Interviewer: Which surface of the target does this nanobody cover?

Designer: A patch of helices and adjoining loops on a DUF2789 domain-containing protein from Polynucleobacter. All structures and binding effects here are inferred by computation, not measured.

Interviewer: The target sequence is: MSMNNRTLEELFEQLGLSSQKIHMERYIERHQLKPGSNLPDAIYWAPDQKAFLIEAKAQDSEWSEVVDQLANLLIQK

The starting nanobody is: DVQLVESGGGLVQPGGSLRLSCAASGFISSIGFMGWFRQAPGKEREFIGAINVKTGNTFYAVSVKGRFTISRDNSKNTLYLQMNSLRPEDTAVYYCAARSPGDSGDSYYKYWGQGTLVTVSS

Predicted complex (target, then binder):
């Protein structure tokens, strides 16, 4: 049973970023993740953001699905 | 602006515990994250962990997860680091740091204390 019902808005709040839709769209537009690269290793994360993302990618994390969603959005530009 | 003052460092034996404090003053409403870093002699500064002041959630480096705990009191003026199961490799100067939230991905810790020395040795 999946317990992962976290939203992109909640993920942005955990990262300390505005969760307003236009601000999230702007963030995604302005930040790039190379295909195949590891999301927490992107150069634009502060150390606390990176630490959160490492845990959030763990397979038993409630955040894992939405973190994958963010990674895909950052790649597909 | 924002001033951070650490305290609580000292000498402790391996396996022991120590609690560090960080008192914040000034324009603390501009702070989005507060955290701890450490630097051992001859090594680069290492992130330990932080708290998101809006959500209260904490984040830790893998090297200390399970042994260190970050908390902040309800006044929002004091950050704590509880260090358990200390090892000689935890010996370092420990720094409190703070940063603003940001949309740009240009997030960096701008405010730093002067540090408090923790020595783990027999």
């Amino acid at each position: 049973m999946s317990m992962n019902n976290r939203t992109l808005e909640e993920l942005f709040e955990q990262l300390g970023l505005s969760s307003q839709k236009i601000h999230m769209e702007r963030y995604i537009e302005r930040h790039q993740l190379k295909p195949g690269s590891n999301l927490p290793d992107a150069i634009y994360w502060a150390p606390d953001q990176k630490a959160f993302l490492i845990e959030a990618k763990a397979q038993d994390s409630e955040w894992s699905e939405v973190v994958d969603q963010l990674a895909n959005l950052l790649i597909q530009k | 602006d924002v001033q951070l003052v650490e305290s609580g460092g000292g000498l402790v034996q391996p396996g022991g515990s120590l609690r560090l404090s960080c008192a914040a003053s000034g324009f603390i409403s501009s702070i989005g994250f507060m955290g701890w870093f450490r630097q051992a002699p001859g090594k680069e500064r290492e992130f330990i962990g932080a708290i998101n002041v809006k959500t209260g959630n904490t984040f830790y480096a893998v090297s200390v997860k399970g042994r260190f705990t970050i908390s902040r009191d309800n006044s929002k003026n004091t950050l704590y680091l509880q260090m358990n199961s200390l090892r000689p490799e935890d010996t370092a100067v420990y720094y409190c740091a703070a940063r603003s939230p940001g949309d740009s991905g240009d997030s960096y810790y701008k405010y730093w204390g002067q540090g408090t020395l923790v020595t783990v040795s027999s």

How do they meet?

Designer: Numbering runs sequentially along each chain, without an antibody scheme. The binder's framework residues Phe37 and Phe47 lie against target Pro47, while its Phe33 in CDR1 and Arg99 and Tyr109 in CDR3 gather around target Asp48. CDR2 hydrogen-bonds to target Glu13 and Gln14.

Interviewer: Does the binder's Lys54 to Tyr mutant retain, exceed or fall short of the starting binding?

Designer: It is predicted to fall short. This CDR2 lysine only grazes target Glu13, and tyrosine finds no lasting partner. Losing a positive charge near that acid may be the cost. The template, meaning the best design so far, stays unchanged.

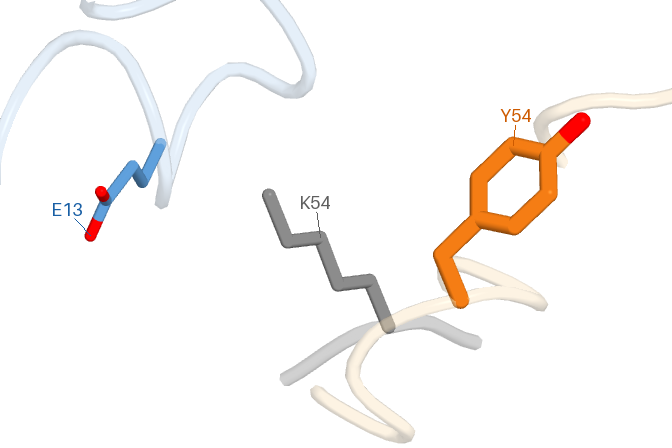
Lys54 to Tyr beside target Glu13, with the old side chain gray, the new one orange and target residues blue. Dashes in these pictures mark polar contacts in a single prediction; only those that persist from model to model count as bonds in the text.

Interviewer: Would it bind better or worse after Tyr109 to His?

Designer: Worse, by the prediction. Tyrosine rests against target Pro47 and Asp48 and hydrogen-bonds to the latter. Histidine keeps neither contact, perhaps for lack of reach, and the binder shifts.

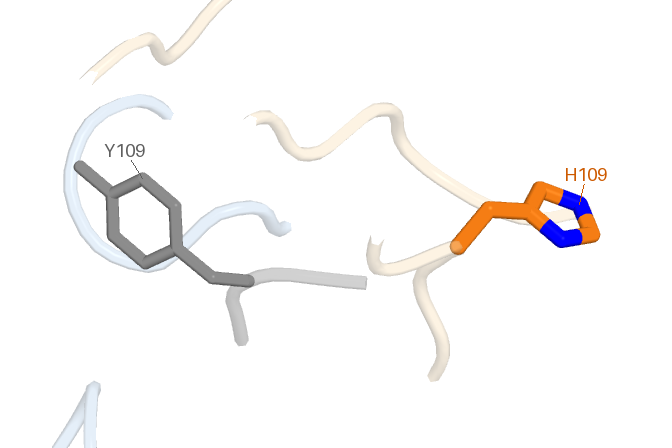
Tyr109 to His, with the old binder laid onto the new pose and no target residue close enough to draw.

Interviewer: Is the mutant with Asn52 to Ser, Gly102 to Tyr and Gly105 to Leu a poorer binder?

Designer: Yes, it is modelled as poorer. In CDR2, serine loses the asparagine's hydrogen bonds to the backbone of target Glu13 and Gln14. In CDR3, Tyr102 settles against target Leu17 and Ser18, while Leu105 only brushes target Arg30. The lost bonds may matter, but so may replacing two flexible glycines.

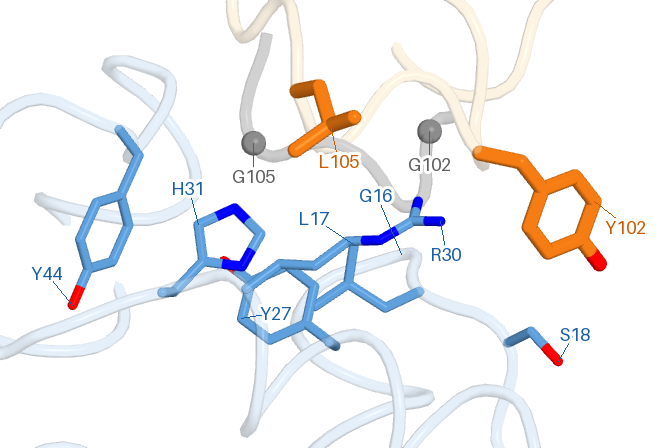
Gly102 to Tyr and Gly105 to Leu, with target residues including Leu17, Ser18 and Arg30.

Interviewer: Would Ser100 to Asp, Ser104 to Gly and Ser107 to Asn, all in CDR3, be a step backward?

Designer: No, a predicted step forward, and all three enter the template. Position 104 trades a backbone hydrogen bond to target His31 for bonds to the target's Tyr44 backbone and Gln49, possibly because glycine lets the loop bend differently. Asp100 and Asn107 have no stable contacts, but binder Thr55 now engages target Glu13 and Gln14. No single edit can take the credit.

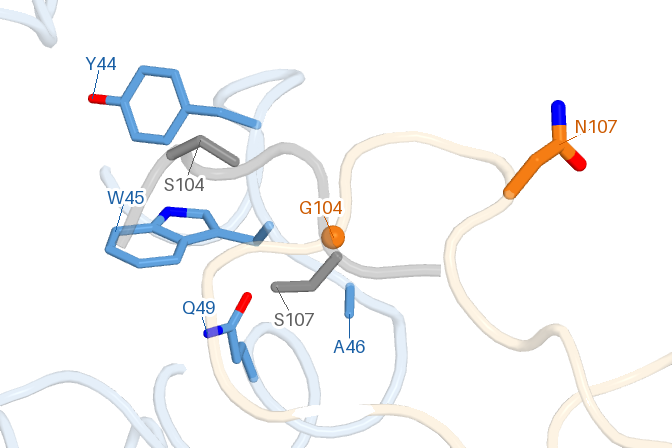
Ser104 to Gly and Ser107 to Asn near target Tyr44, Trp45, Ala46 and Gln49, with the old binder laid onto the new pose.

Interviewer: With Asn52 to Leu, Asp103 to Phe and Gly105 to Phe, does binding match, exceed or fall short of the new template's?

Designer: It is computed to fall short. Leu52 touches target Gln14 and Gly16, but its side chain cannot make asparagine's hydrogen bonds. Position 103 leaves target Tyr27 and a hydrogen bond to His31 to lean on His23, while Phe105 meets target His31. Trading polar bonds for greasy contact may suit this surface poorly.

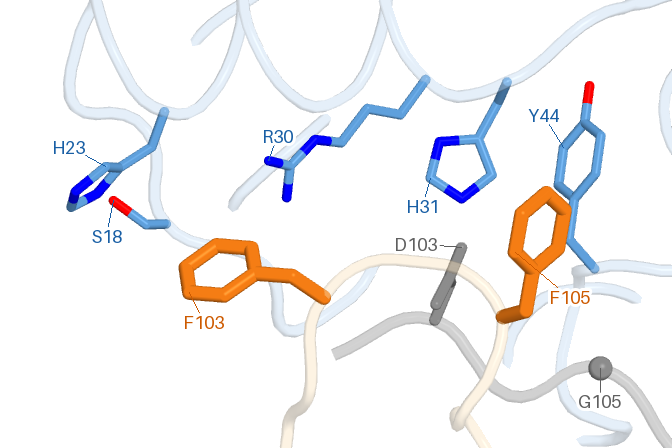
Asp103 to Phe and Gly105 to Phe near target His23, Arg30 and His31, with the old binder laid onto the new pose.

Interviewer: Better or worse after Pro101 to Leu?

Designer: Far worse, the prediction says. Proline only skims target Gly16, whereas leucine presses on Gly16 and Leu17. But the binder moves, and its Thr55 and Gly102 lose hydrogen bonds to target Gln14 and Gln49, respectively. Proline's rigid ring may be holding CDR3 in shape.

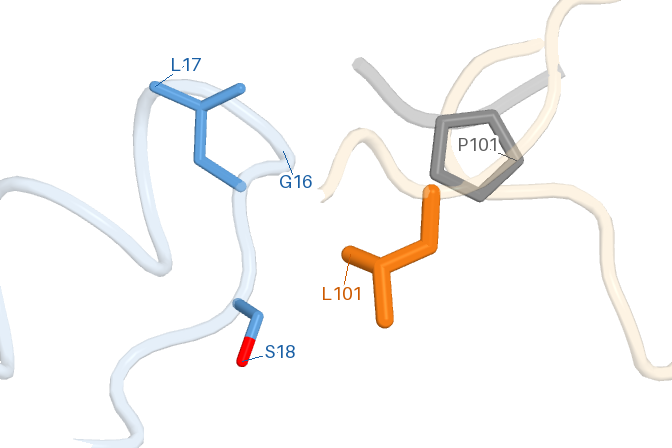
Pro101 to Leu beside target Gly16, Leu17 and Ser18.

Interviewer: Is the Phe33 to Ile mutant a poorer binder than the template?

Designer: No, it is predicted to be better, and the edit is kept. Isoleucine still touches target Gly16 and Asp48 but gives up Leu15. The binder resettles, losing some CDR3 contacts, while Arg99 gains hydrogen bonds to the backbone of target Leu15 and Gly16, and Phe59 reaches target Asp48. A smaller hydrophobic side chain may leave room for this fit.

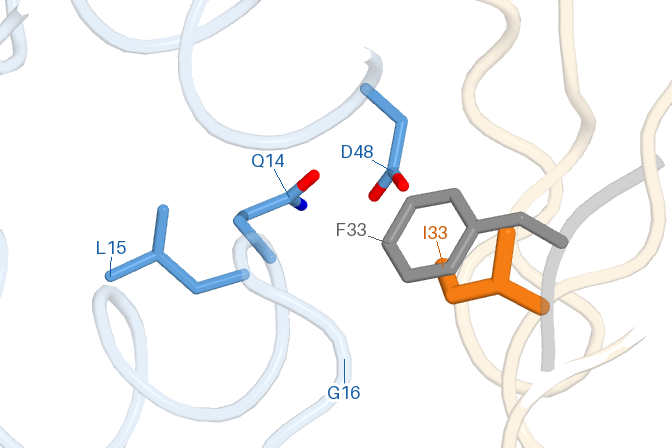
Phe33 to Ile among target Gln14, Leu15, Gly16 and Asp48.

Interviewer: Would Arg99 to Tyr be a step backward?

Designer: Yes, modelled binding worsens. Tyrosine still contacts target Ala46 and hydrogen-bonds to Asp48. However, it loses arginine's salt bridge to that aspartate and both bonds to the target backbone, which suggests that a neutral hydroxyl cannot replace a charged group with several donors.

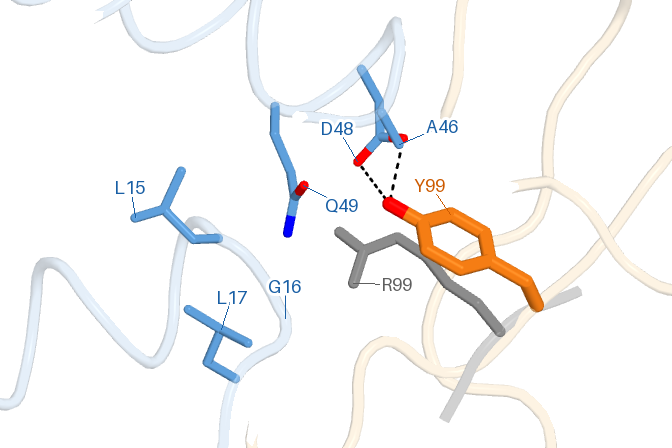
Arg99 to Tyr, with target residues including Leu15, Gly16, Ala46 and Asp48.

Interviewer: Take Ile28 to Thr, Asp100 to Glu and Asp103 to Pro. Does that retain, exceed or fall short of the template's binding?

Designer: It is expected to fall short. Position 28 in CDR1 stays off the target, and position 100 remains marginal. In this template, Asp103 holds target Arg26 through a salt bridge and a backbone hydrogen bond. Proline loses both and keeps only the contact with target His23, making it the likeliest cause.

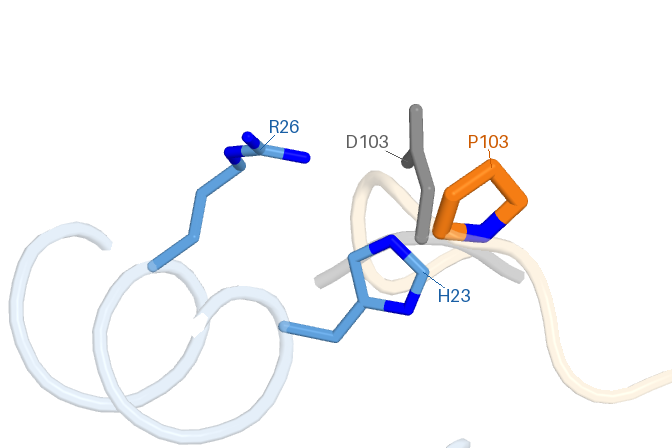
Asp103 to Pro beside target His23 and Arg26.

Interviewer: Would binding be better or worse after Arg99 to Asn, Pro101 to Tyr and Asn107 to Asp?

Designer: Much worse, as computed, and the pose changes. Asn99 keeps a bond to the backbone of target Gly16 but has no salt bridge to Asp48. The template's Asn107 hydrogen-bonds to the target's Tyr44 backbone and Gln49, whereas aspartate, lacking the amide donor, disengages. Tyr101 adds a backbone bond with target Ser18, apparently too little to compensate.

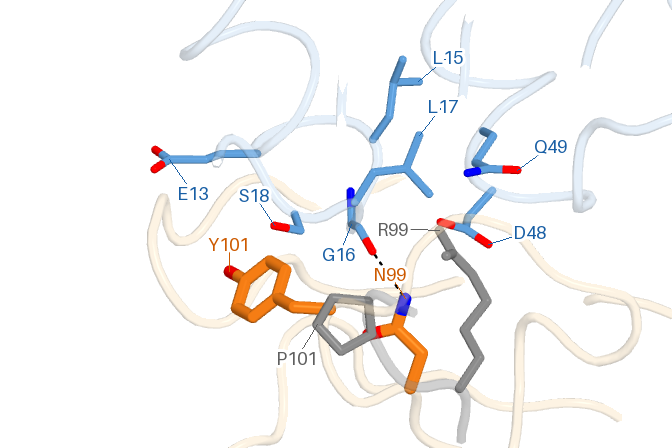
Arg99 to Asn and Pro101 to Tyr, with target residues including Gly16, Leu17, Ser18 and Asp48.

Interviewer: Does Asn52 to Tyr make a poorer binder?

Designer: Yes, far poorer in the prediction. Tyrosine keeps the bond to the backbone of target Gln14, loses the one to Glu13, and spreads over Gln14, Leu15, Gly16 and Asp48, even hydrogen-bonding to the last. The binder's Ile33, Thr55 and Phe59 each lose a contact, so the ring may crowd its neighbours.

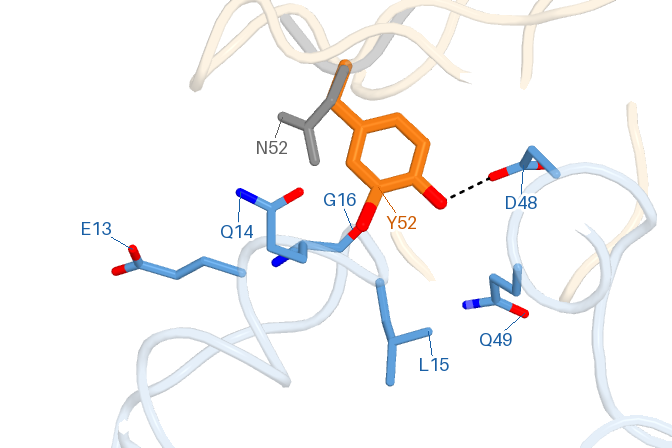
Asn52 to Tyr, with target residues including Glu13, Gln14, Gly16 and Asp48.

Interviewer: Would Asp100 to His, Gly104 to Ala and Asn107 to Gly set the binder back?

Designer: Yes, predicted binding worsens sharply. Gly107 loses asparagine's hydrogen bonds and its contact with target Leu17. Ala104 gains a backbone bond to target His31, and His100 stays peripheral. The missing amide could be responsible, as could a change in loop shape.

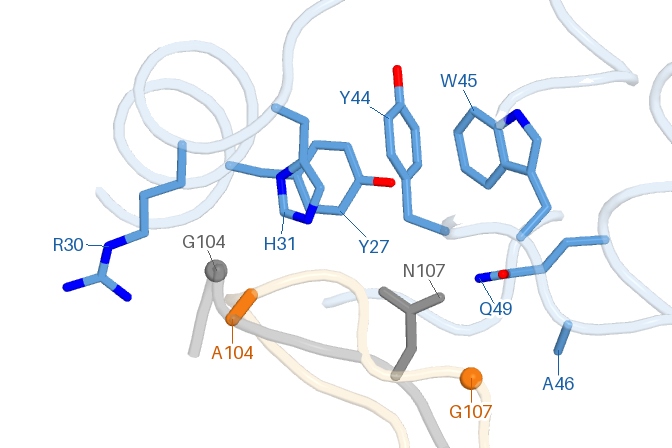
Asn107 to Gly and Gly104 to Ala, with target residues including His31, Tyr44 and Gln49.

Interviewer: Does the mutant with Asp100 to Glu, Pro101 to Ser and Tyr108 to Lys equal, beat or trail the template?

Designer: It trails in modelled binding. Serine loses the contacts that proline now makes with target Leu17 and Ser18, and binder Arg99 and Asp103 each drop a hydrogen bond. Positions 100 and 108 have little or no contact either way. A looser CDR3 is one plausible reading.

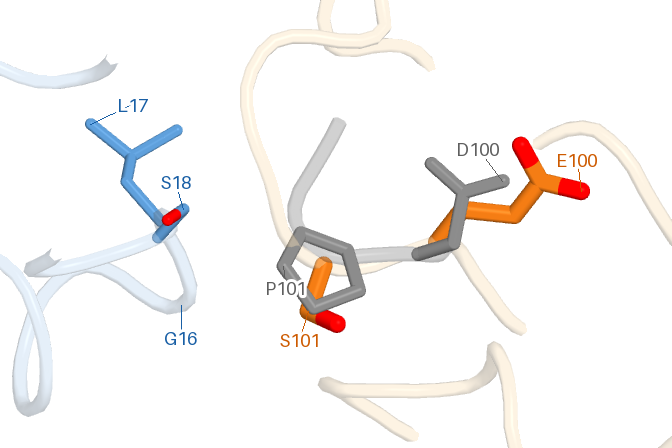
Pro101 to Ser and Asp100 to Glu near target Gly16, Leu17 and Ser18.

Interviewer: Better or worse after Thr55 to Gln, Asp100 to His and Pro101 to Met?

Designer: Worse is the prediction. Gln55 hydrogen-bonds to target Glu13 but leaves Gln14, His100 remains marginal, and Met101 covers target Gly16 and Leu17 instead of Leu17 and Ser18. Binder Gly102 gains backbone bonds, yet Asp103 loses its salt bridge to target Arg26. These mixed changes don't single out a cause.

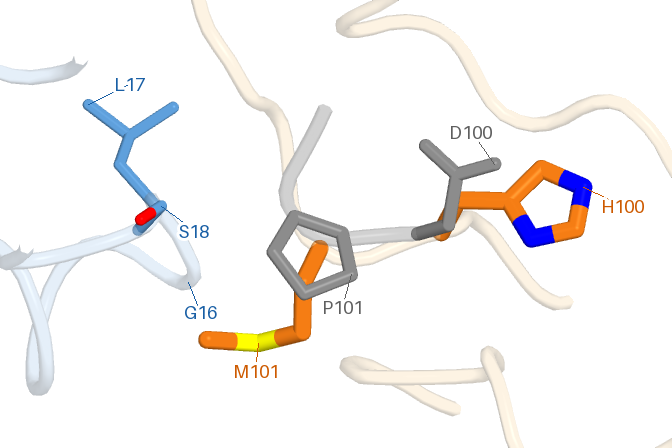
Pro101 to Met and Asp100 to His near target Gly16, Leu17 and Ser18.

Interviewer: Is the mutant with Arg99 to Ser, Pro101 to Asn and Asp103 to Thr a poorer binder?

Designer: Yes, it is computed to be much poorer. It cannot be placed reliably on the target, so its contacts are unknown. Removing two salt-bridging side chains and the proline together may leave CDR3 unanchored.

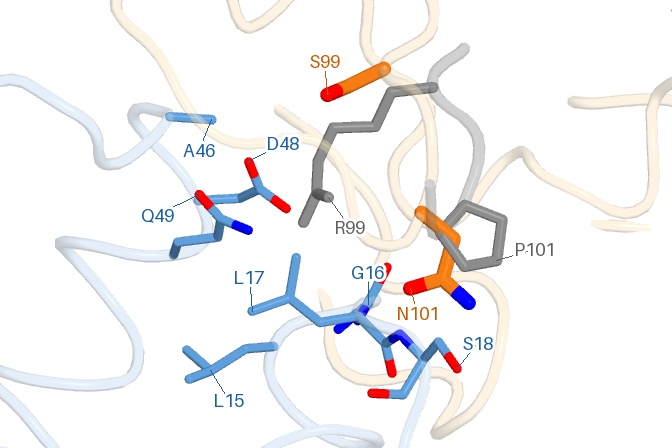
Pro101 to Asn and Arg99 to Ser, with target residues including Gly16, Leu17, Ser18 and Asp48.

Interviewer: Would Ala50 to Arg, Lys54 to Asn and Asp103 to Tyr be a step backward?

Designer: Yes, a large one in predicted binding. In CDR2, Arg50 forms a salt bridge with target Asp48, which alanine hardly reaches. But the template's bridges from Lys54 to target Glu13 and from Asp103 to target Arg26 disappear, with Tyr103 lying against target Ser18 instead. Binder Asn52 and Asn57 also lose their bonds to target Gln14. The gains seem not to repay these losses.

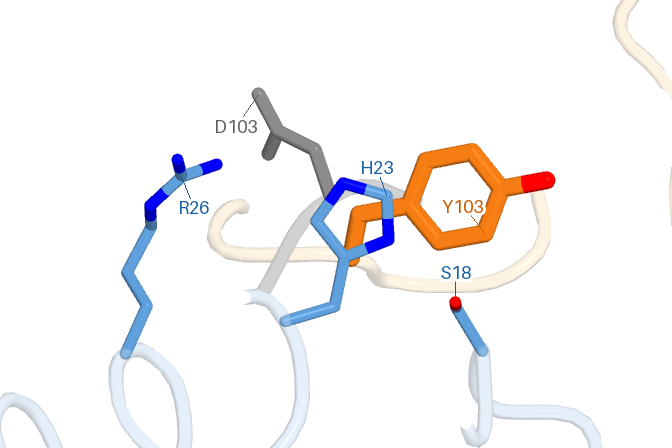
Asp103 to Tyr near target Ser18, His23 and Arg26.

Interviewer: Which design is best overall?

Designer: The one carrying Phe33 to Ile, Ser100 to Asp, Ser104 to Gly and Ser107 to Asn. It is predicted to bind far better than the start, with a confidently modelled interface.

Its sequence is: DVQLVESGGGLVQPGGSLRLSCAASGFISSIGIMGWFRQAPGKEREFIGAINVKTGNTFYAVSVKGRFTISRDNSKNTLYLQMNSLRPEDTAVYYCAARDPGDGGDNYYKYWGQGTLVTVSS

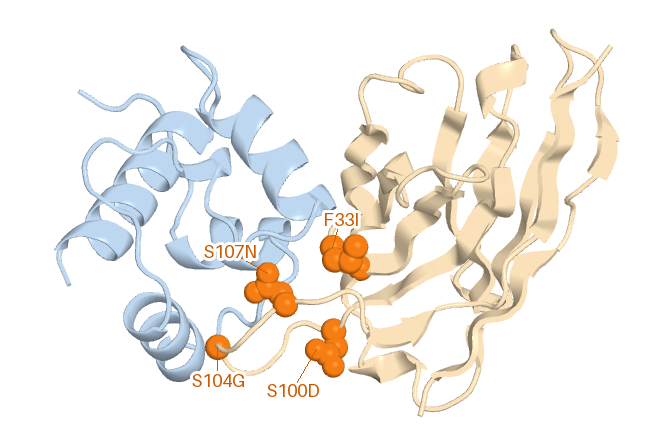
The final complex, with the target pale blue, the binder pale orange and side chains that differ from the start as orange spheres.

Interviewer: What does this target want from a binder?

Designer: The predictions favor surrounding target Asp48 with arginine at 99, tyrosine at 109 and the compact, hydrophobic isoleucine at 33. The binder's Phe37, Phe47 and Phe59 cover the same helix, and Lys65 pairs with target Glu55, though no edit tests those four.

Near target Glu13 and Gln14, they favor a small amide at 52 and a positive charge at 54. In CDR3 they favor proline at 101 and, on the evidence of combined edits only, an acid at 103 facing target Arg26, glycine at 104 and asparagine at 107. They argue against bulky replacements at 52 or 101, and against giving up salt bridges just to touch more of the target.